Nanobody variants against a bacterial four helix bundle protein

The target is a four helix bundle protein from bacteria: MPYQSFKELRVWKEARDLAIKLYKETADGRFSKDFGLRDQVRRSAVSVASNIAEGYERNSTKDFVRFLLVAKGSLSELRTQLEIAHGVGYIEKKAFNGLDDQCTKIGAMLTRLIKARSSHSPIHPFTDSPERERLPEERP

The starting nanobody, numbered sequentially along its chain: QLQLVESGGGLVQAGGSLRLSCTASGSTAVMGWFRQGPGKEREFVAYIVVVDGITYYADSVKGRFTISRDNAKNTLYLQMNSLKSEDTAVYYCAATPAGNAKITVWGKGTRVTVSS

This is the structural model for those sequences.
């Protein structure tokens, strides 16, 4: 029952919608003038959706799980940044609670998806590749 | 760039215990242990998901080994109990860096020898 595209994944749709919402929430007021925190929130939110999509496109369970685990990490960063944004007064309590509830929902979806893909094989998510990113390998 | 430094390897009697450590120089999404015994391929031992602490084990070590992490020290541990001669191997720390799912970083390894 694989989807035709990552765009059909519910968790991706939720992550996309959250990222869009956070771009809107950070576009006005005091939040928009805190370039550091604003950019961090935006980057973290996009990273969640991006890692879900890229992991799906790699067409392997091992790669997908690894990217989903990184997406969970980005989501944790985002939740922390939103706590700070609320604590300094950029986001009202009710709006913050709604955003944090969305993060919790996405986190639960990520966890369920990882479990579903991992139960088929007890194999780890790590690559067999060397530790660093591939460099031009022109030297014979 | 993320670096991993293992320690704690050594010689231990069968039935004994040993704890391995791995300190990471930066943020990670997943950390784990692998091992390579004499004449064998590298095999998975255990991993931990950093954000929520969920752990996974190979069947061969389940119940005897415990993976854990100290967030403040950015240090991964492997507690190895009830050691057997077949646990003799070079143990490698592995990590997926935070924000880069495309690679795995490996440590240089630490040798564990279990004498009968």
């Amino acid at each position: 029952m694989p989807y035709q595209s990552f765009k059909e994944l519910r968790v991706w749709k939720e992550a996309r919608d959250l990222a869009i919402k956070l771009y809107k929430e950070t576009a006005d007021g005091r939040f928009s003038k805190d370039f550091g925190l604003r950019d961090q929130v935006r980057r973290s939110a996009v990273s969640v959706a991006s890692n879900i999509a890229e992991g799906y496109e790699r067409n392997s369970t091992k790669d997908f799980v690894r990217f989903l685990l990184v997406a969970k990490g980005s989501l944790s960063e985002l939740r922390t940044q939103l706590e700070i944004a609320h604590g300094v007064g950029y986001i009202e309590k009710k709006a913050f609670n709604g955003l944090d509830d969305q993060c919790t929902k996405i986190g639960a979806m990520l966890t369920r998806l990882i479990k579903a893909r991992s139960s088929h094989s007890p194999i780890h998510p790590f690559t067999d590749s060397p530790e660093r990113e591939r460099l031009p390998e022109e030297r014979p | 760039q993320l670096q991993l430094v293992e320690s704690g390897g050594g010689l231990v009697q069968a039935g004994g215990s040993l704890r391995l450590s791995c300190t990471a120089s930066g943020s990670t999404a997943v950390m784990g242990w692998f091992r390579q015994g004499p004449g064998k391929e590298r095999e998975f031992v255990a991993y931990i998901v950093v954000v929520d602490g969920i752990t996974y084990y190979a069947d061969s070590v389940k119940g005897r080994f415990t993976i854990s992490r100290d967030n403040a020290k950015n240090t991964l541990y492997l507690q190895m109990n009830s050691l057997k001669s077949e646990d003799t191997a070079v143990y490698y720390c592995a990590a997926t860096p935070a924000g880069n799912a495309k690679i795995t970083v490996w440590g240089k390894g630490t040798r564990v020898t279990v004498s009968s």

All structures and changes in binding described here are computer predictions, not laboratory measurements.

1. The starting design is the current lead, and p.Ile103Lys edits its third binding loop, CDR3, where Ile103 grazes target Thr127 and Glu133. Under this edit, the interface is predicted to become much weaker. No reliable bound arrangement emerges, and the edit is dropped. Such light contacts do not explain the loss, though isoleucine may help shape the loop.

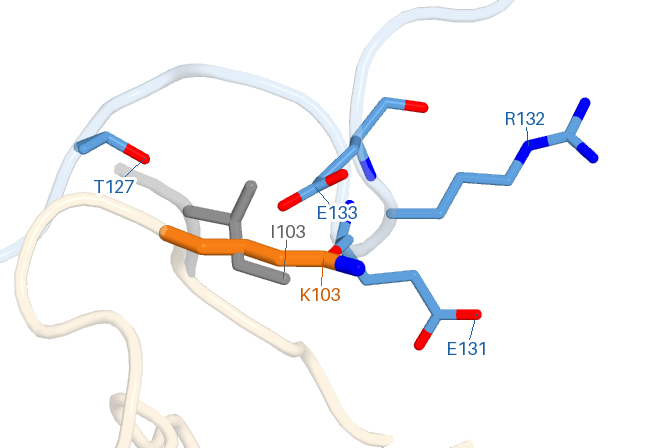
The p.Ile103Lys variant is laid onto the earlier pose, with the old side chain gray, the new one orange, and target Thr127, Glu131, Arg132 and Glu133 blue. These views use one predicted model apiece and draw its polar contacts as dashes; only those that persist from model to model count as bonds in the text.

2. The edit p.Val105His changes a valine at the end of CDR3 that has no consistent target contact. The variant's computed affinity appears far lower than the current lead's. Its placement is uncertain, and valine stays. Any cause is probably indirect, perhaps a disturbance at the base of the loop.

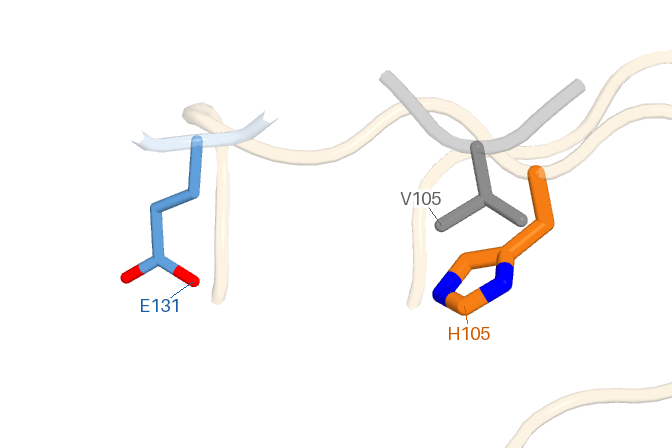
The edit p.Val105His is shown with target Glu131.

3. In p.Ala94Thr/p.Ala101Ser, two alanines gain hydroxyl groups. Binder Ala94 rests on target Phe126, while binder Ala101 lies against target Arg66, Phe67 and Val70 and hydrogen-bonds to Arg66 through its backbone. According to the prediction, this design binds far worse than the current lead. It has no dependable pose and is discarded. Burying an unpartnered hydroxyl could be costly at either site, but the two effects cannot be separated.

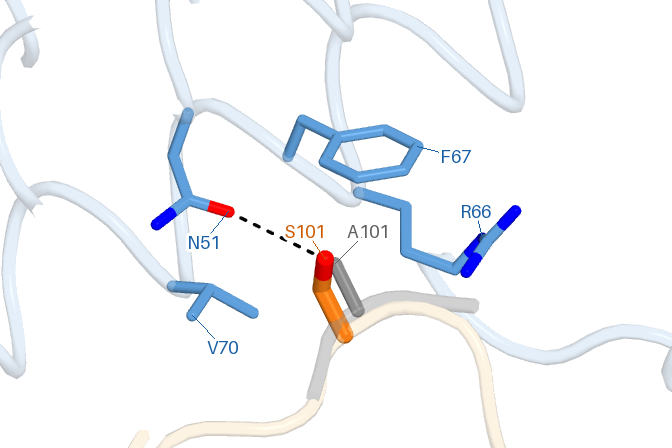
The edit p.Ala101Ser is shown with target Asn51, Arg66, Phe67 and Val70.

4. The edit p.Tyr47Arg replaces a ring at the edge of CDR2 that lies against target loop residues His124, Pro125 and Phe126. With this edit, the binder is expected to hold the target far more loosely. The complex cannot be placed with confidence, and tyrosine stays. A flexible, charged arginine probably makes a poor substitute for a flat surface among these rings.

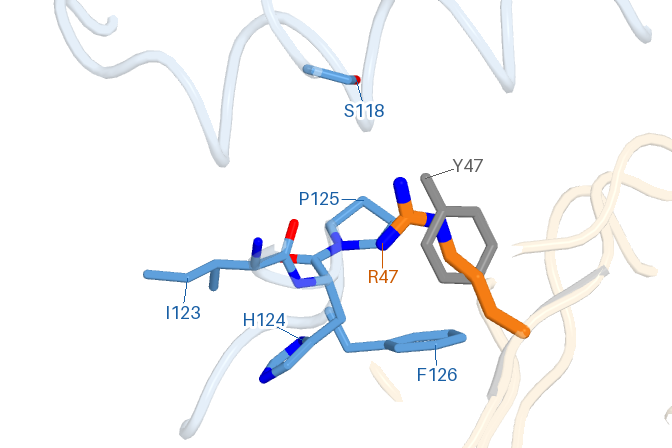
The p.Tyr47Arg variant is laid onto the earlier pose beside target Ile123, His124, Pro125 and Phe126.

5. In CDR1, p.Val30Leu lengthens a side chain that touches target Leu69, Pro125 and Phe126. Against the current lead, predicted binding comes out about equivalent. Leucine keeps the two loop contacts but loses Leu69, while binder Lys102 gains a salt bridge to target Glu54. These changes may offset each other, and the edit is not carried forward.

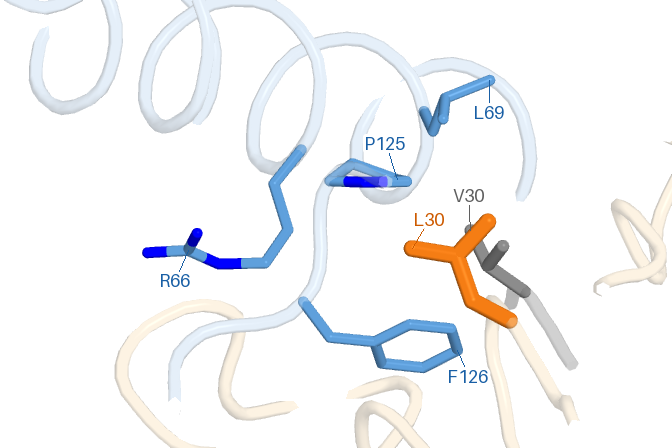
The edit p.Val30Leu is shown with target Arg66, Leu69, Pro125 and Phe126.

6. The design p.Gly32Leu/p.Gly99Ile gives side chains to two glycines, which lightly brush target Phe126 and Val70, respectively. Under these edits, the modelled interface becomes much weaker. No trustworthy pose results, and neither edit is kept. Crowding or lost backbone freedom could be responsible, at either position or both.

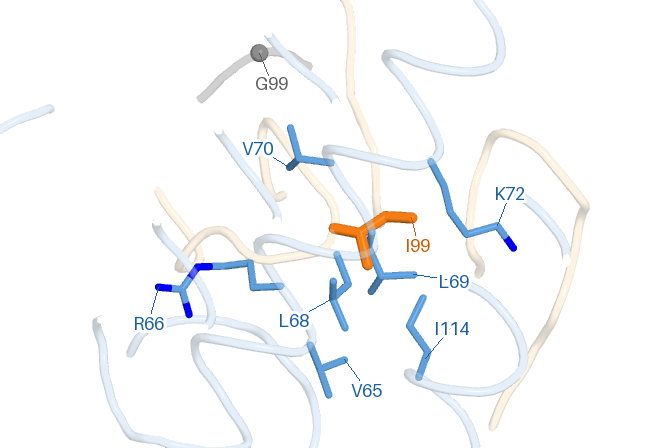
The edit p.Gly99Ile is shown with the variant laid onto the earlier pose, near target Arg66, Leu69, Val70 and Lys72.

7. The edit p.Ala98Leu enlarges a CDR3 residue that makes no lasting contact with the target. The variant's predicted affinity appears far higher than the current lead's. Leucine reaches target Val70, Gly73 and Glu77, the pose shifts, and binder Ala101 stops packing against target Arg66 but keeps its hydrogen bond. Because target Gly73 has no side chain, it probably leaves a hollow on the helix that leucine can fill. This design becomes the current lead.

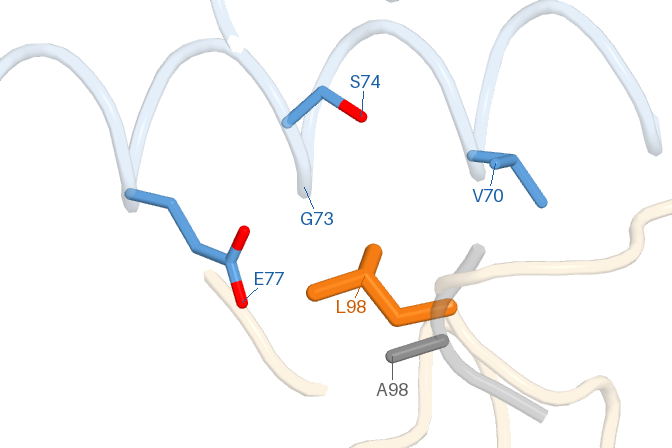
The edit p.Ala98Leu is shown with target Val70, Gly73, Ser74 and Glu77.

8. With p.Tyr47Phe, the binder ring that meets target His124, Pro125 and Phe126 loses its hydroxyl. The prediction has this variant binding worse than the current lead. Phenylalanine touches the same residues, so the contacts do not account for the difference. Tyrosine stays, and together with design 4 this suggests that both its ring and its hydroxyl matter.

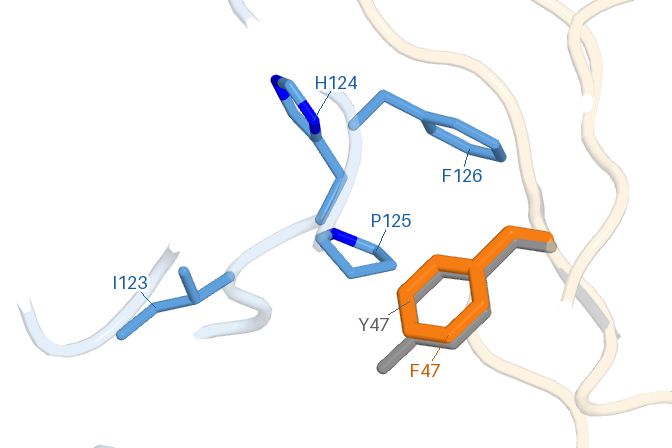
The edit p.Tyr47Phe is shown with target Ile123, His124, Pro125 and Phe126.

9. The design p.Leu98Ala/p.Thr104Ser trims two CDR3 residues. Binder Leu98 covers target Val70, Gly73 and Glu77, while binder Thr104 leans on target Phe126 and hydrogen-bonds to target Thr127. With this pair, the binder is predicted to grip far more loosely. Ser104 maintains the packing and hydrogen bonding, but Ala98 loses hold of the helix and the pose shifts. Binder Ala101 and Trp106 gain packing against target Arg66 and Ser129, respectively. Given design 7, losing leucine is the likely main cause, and neither edit is kept.

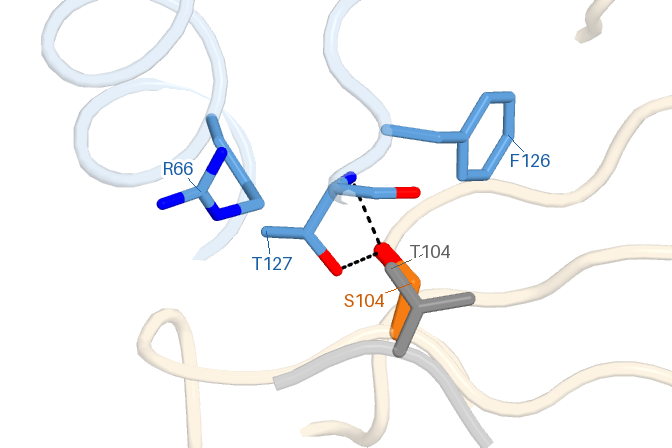
The edit p.Thr104Ser is shown with target Arg66, Phe126 and Thr127.

10. The edit p.Ala101Leu enlarges the alanine that sits against target Phe67 and Val70, its backbone hydrogen-bonded to target Arg66. Against the current lead, computed binding comes out far worse. No convincing complex forms, and alanine stays. The binder's backbone approaches the helix closely here, which probably leaves little room for leucine.

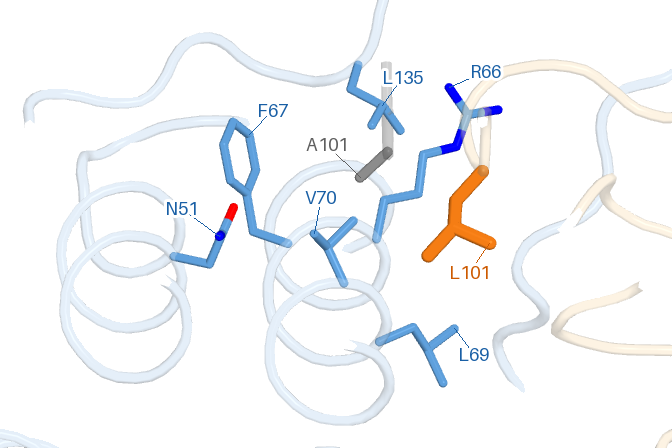
The edit p.Ala101Leu is shown with target Asn51, Arg66, Phe67 and Val70.

11. At the same site beside target Arg66, Phe67 and Val70, p.Ala101Gln introduces a flexible, polar side chain. Under this edit, the interface is expected to become much weaker. The pose is unresolved, and the edit is dropped. Since polar and nonpolar replacements fare alike, size is the likelier problem.

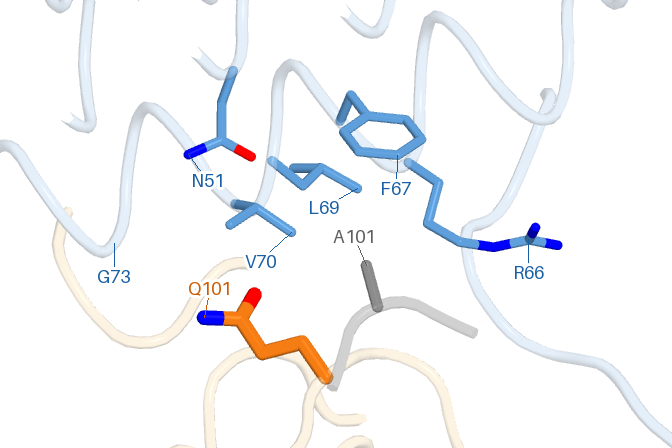
The edit p.Ala101Gln is shown with target Asn51, Arg66, Phe67 and Val70.

12. Now p.Gly32Leu comes alone, at the framework glycine that skims target Phe126. The variant's modelled affinity appears far lower than the current lead's. It cannot be positioned reliably, and glycine stays. A side chain here may intrude on the space Phe126 occupies. This edit could be enough to explain design 6, leaving the effect of p.Gly99Ile unknown.

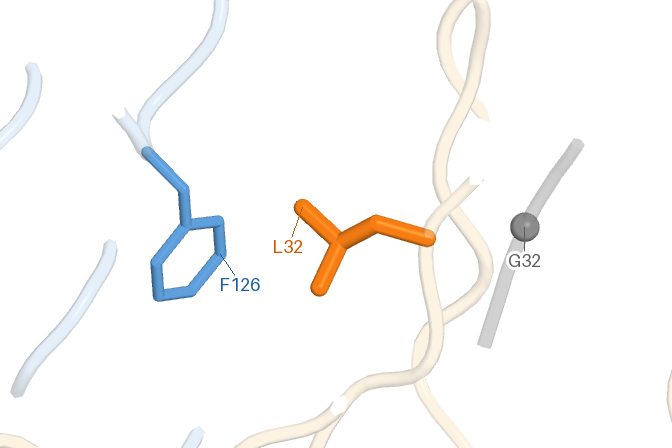
The edit p.Gly32Leu is shown with target Phe126.

13. The design p.Gly99Ser/p.Lys102Arg alters two CDR3 residues. Binder Gly99 now has no regular target contact, and binder Lys102 only brushes target residues including Glu54, Arg58 and Phe67. According to the prediction, this design binds better than the current lead, which it replaces. Arg102 forms a salt bridge with target Glu54, while Ser99 finds no steady partner. Arginine's longer reach and broad charged group may suit that glutamate, but serine could also contribute by shaping the loop.

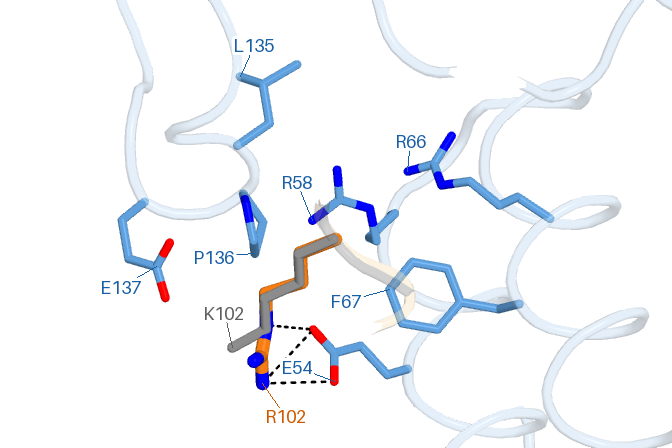
The edit p.Lys102Arg is shown with target Glu54, Arg58, Arg66 and Phe67.

14. The edit p.Met31Phe puts a ring at the end of CDR1, where methionine makes only glancing contact with target Phe126. With this edit, the binder is predicted to hold the target about as tightly as the current lead does. Phenylalanine's contact is just as marginal, suggesting that this side chain contributes little to the interface. Methionine stays.

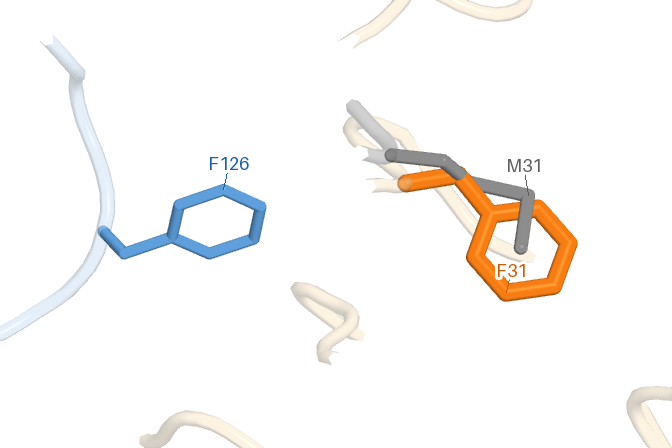
The edit p.Met31Phe is shown with target Phe126.

15. Nearby, p.Ala29Met lengthens a binder residue that rests against target Val70. Against the current lead, predicted binding comes out far worse. There is no dependable pose to inspect, and the edit is dropped. Alanine already reaches the helix, so methionine may be too long for the gap.

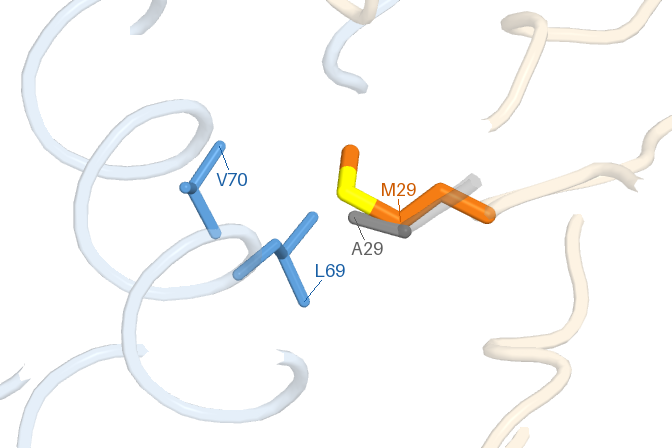
The edit p.Ala29Met is shown with target Leu69 and Val70.

16. The design p.Val30Phe/p.Gly32Tyr adds two aromatic rings. Binder Val30 touches target Leu69, Pro125 and Phe126, and binder Gly32 just reaches Phe126. Under these edits, the computed interface becomes weaker. In a shifted pose, Phe30 meets target Arg66, Leu69 and Val70, and Tyr32 meets target Phe126. Binder Val51 gains contact with target Gly73, and binder Thr96 a hydrogen bond to target Arg66. However, binder Phe34 and Phe44 lose target His124, and binder Asp52 loses its salt bridge to target Lys72. The added bulk seems to fit only by displacing useful contacts, and neither edit is kept.

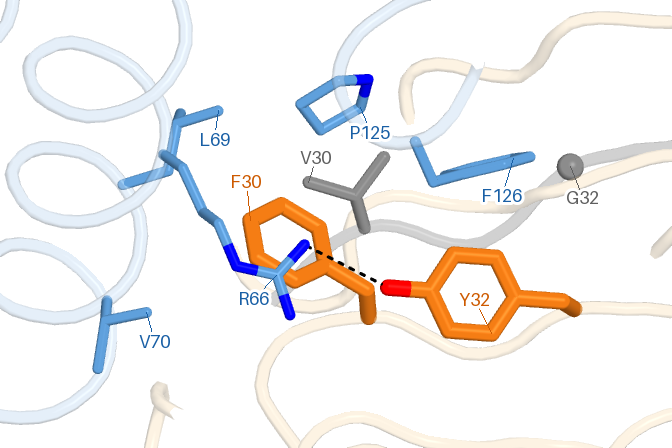
The edits p.Val30Phe/p.Gly32Tyr are shown with target Arg66, Leu69, Val70, Pro125 and Phe126.

17. In p.Arg102Lys/p.Ile103Lys, lysines replace the arginine paired with target Glu54 and the isoleucine grazing target Thr127. The variant's predicted affinity appears lower than the current lead's. Lys102 still forms the salt bridge and Lys103 still grazes Thr127, so the contacts offer no explanation. Design 1 casts suspicion on Lys103, although losing arginine may also matter. Both edits are dropped.

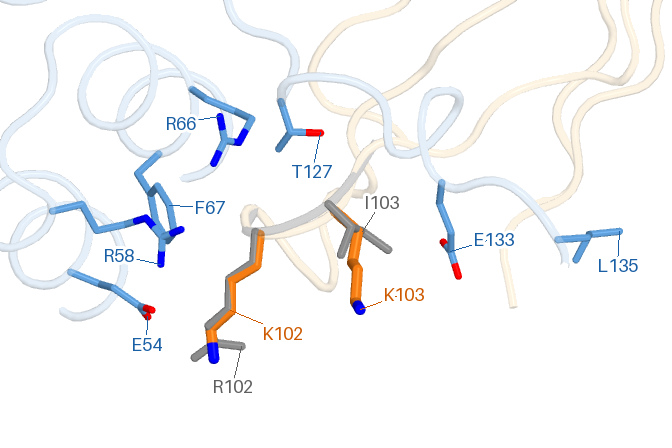
The edits p.Arg102Lys/p.Ile103Lys are shown with target Glu54, Arg58, Thr127 and Glu133.

18. The edit p.Ala101Ile places a branched side chain where alanine touches target Phe67 and Val70 and makes its backbone hydrogen bond to target Arg66. The prediction has this variant binding far worse than the current lead. No credible bound arrangement appears, and alanine stays. As with leucine and glutamine, the space is probably too tight.

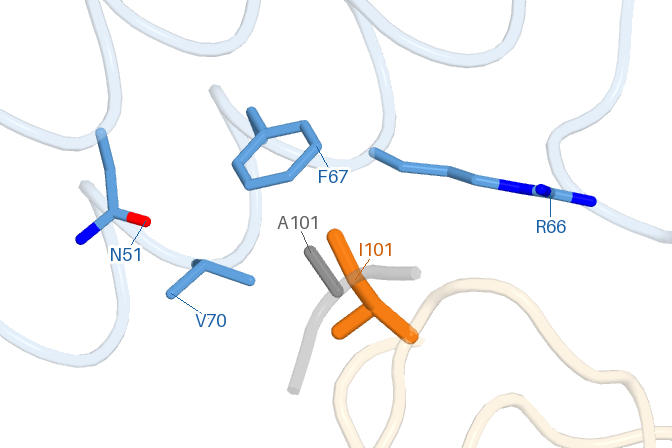
The edit p.Ala101Ile is shown with target Asn51, Arg66, Phe67 and Val70.

The best overall is design 13, which carries p.Ala98Leu/p.Gly99Ser/p.Lys102Arg. Its interface is modelled with confidence, and it is predicted to bind far better than the starting design.

Its sequence is: QLQLVESGGGLVQAGGSLRLSCTASGSTAVMGWFRQGPGKEREFVAYIVVVDGITYYADSVKGRFTISRDNAKNTLYLQMNSLKSEDTAVYYCAATPLSNARITVWGKGTRVTVSS

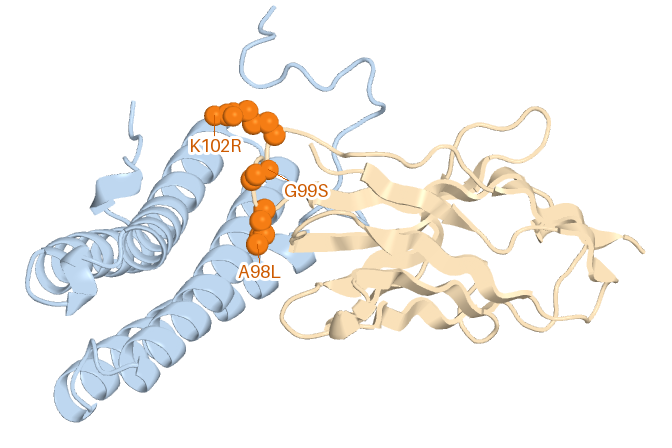
The whole final complex is shown with the target pale blue, the binder pale orange, and the side chains changed by p.Ala98Leu/p.Gly99Ser/p.Lys102Arg as orange spheres.

The predictions favor a binder that engages both the target's helical face and its loop from Ile123 to Thr127. On the helical face, they favor a hydrophobic side chain at binder position 98, long enough to lie across target Val70, Gly73 and Glu77, as leucine is. Binder Val49, Val51 and Thr96 add packing against target Leu69, Lys72 and Arg66, respectively. Complementary charges pair binder Asp52 with target Lys72 and binder Arg102 with target Glu54, though arginine's benefit is seen only together with binder Ser99.

Against the target loop, the favored surface is aromatic, with binder Phe34, Phe44 and Tyr47, and tyrosine is preferred to phenylalanine or arginine at 47. Binder Val30 and Ala94 give compact nonpolar contact with target Phe126, and binder Thr104 supplies hydrogen bonds to target Thr127. Leucine at binder position 30 and phenylalanine at 31 are tolerated without predicted gain.

Where the proteins already sit close, the predictions favor keeping binder Ala29, Gly32 and Ala101 small. They also argue against lysine at binder position 103 and histidine at 105, even though these positions hardly meet the target. Added bulk is favored where it reaches an uncovered patch of the target without crowding the contacts already in place.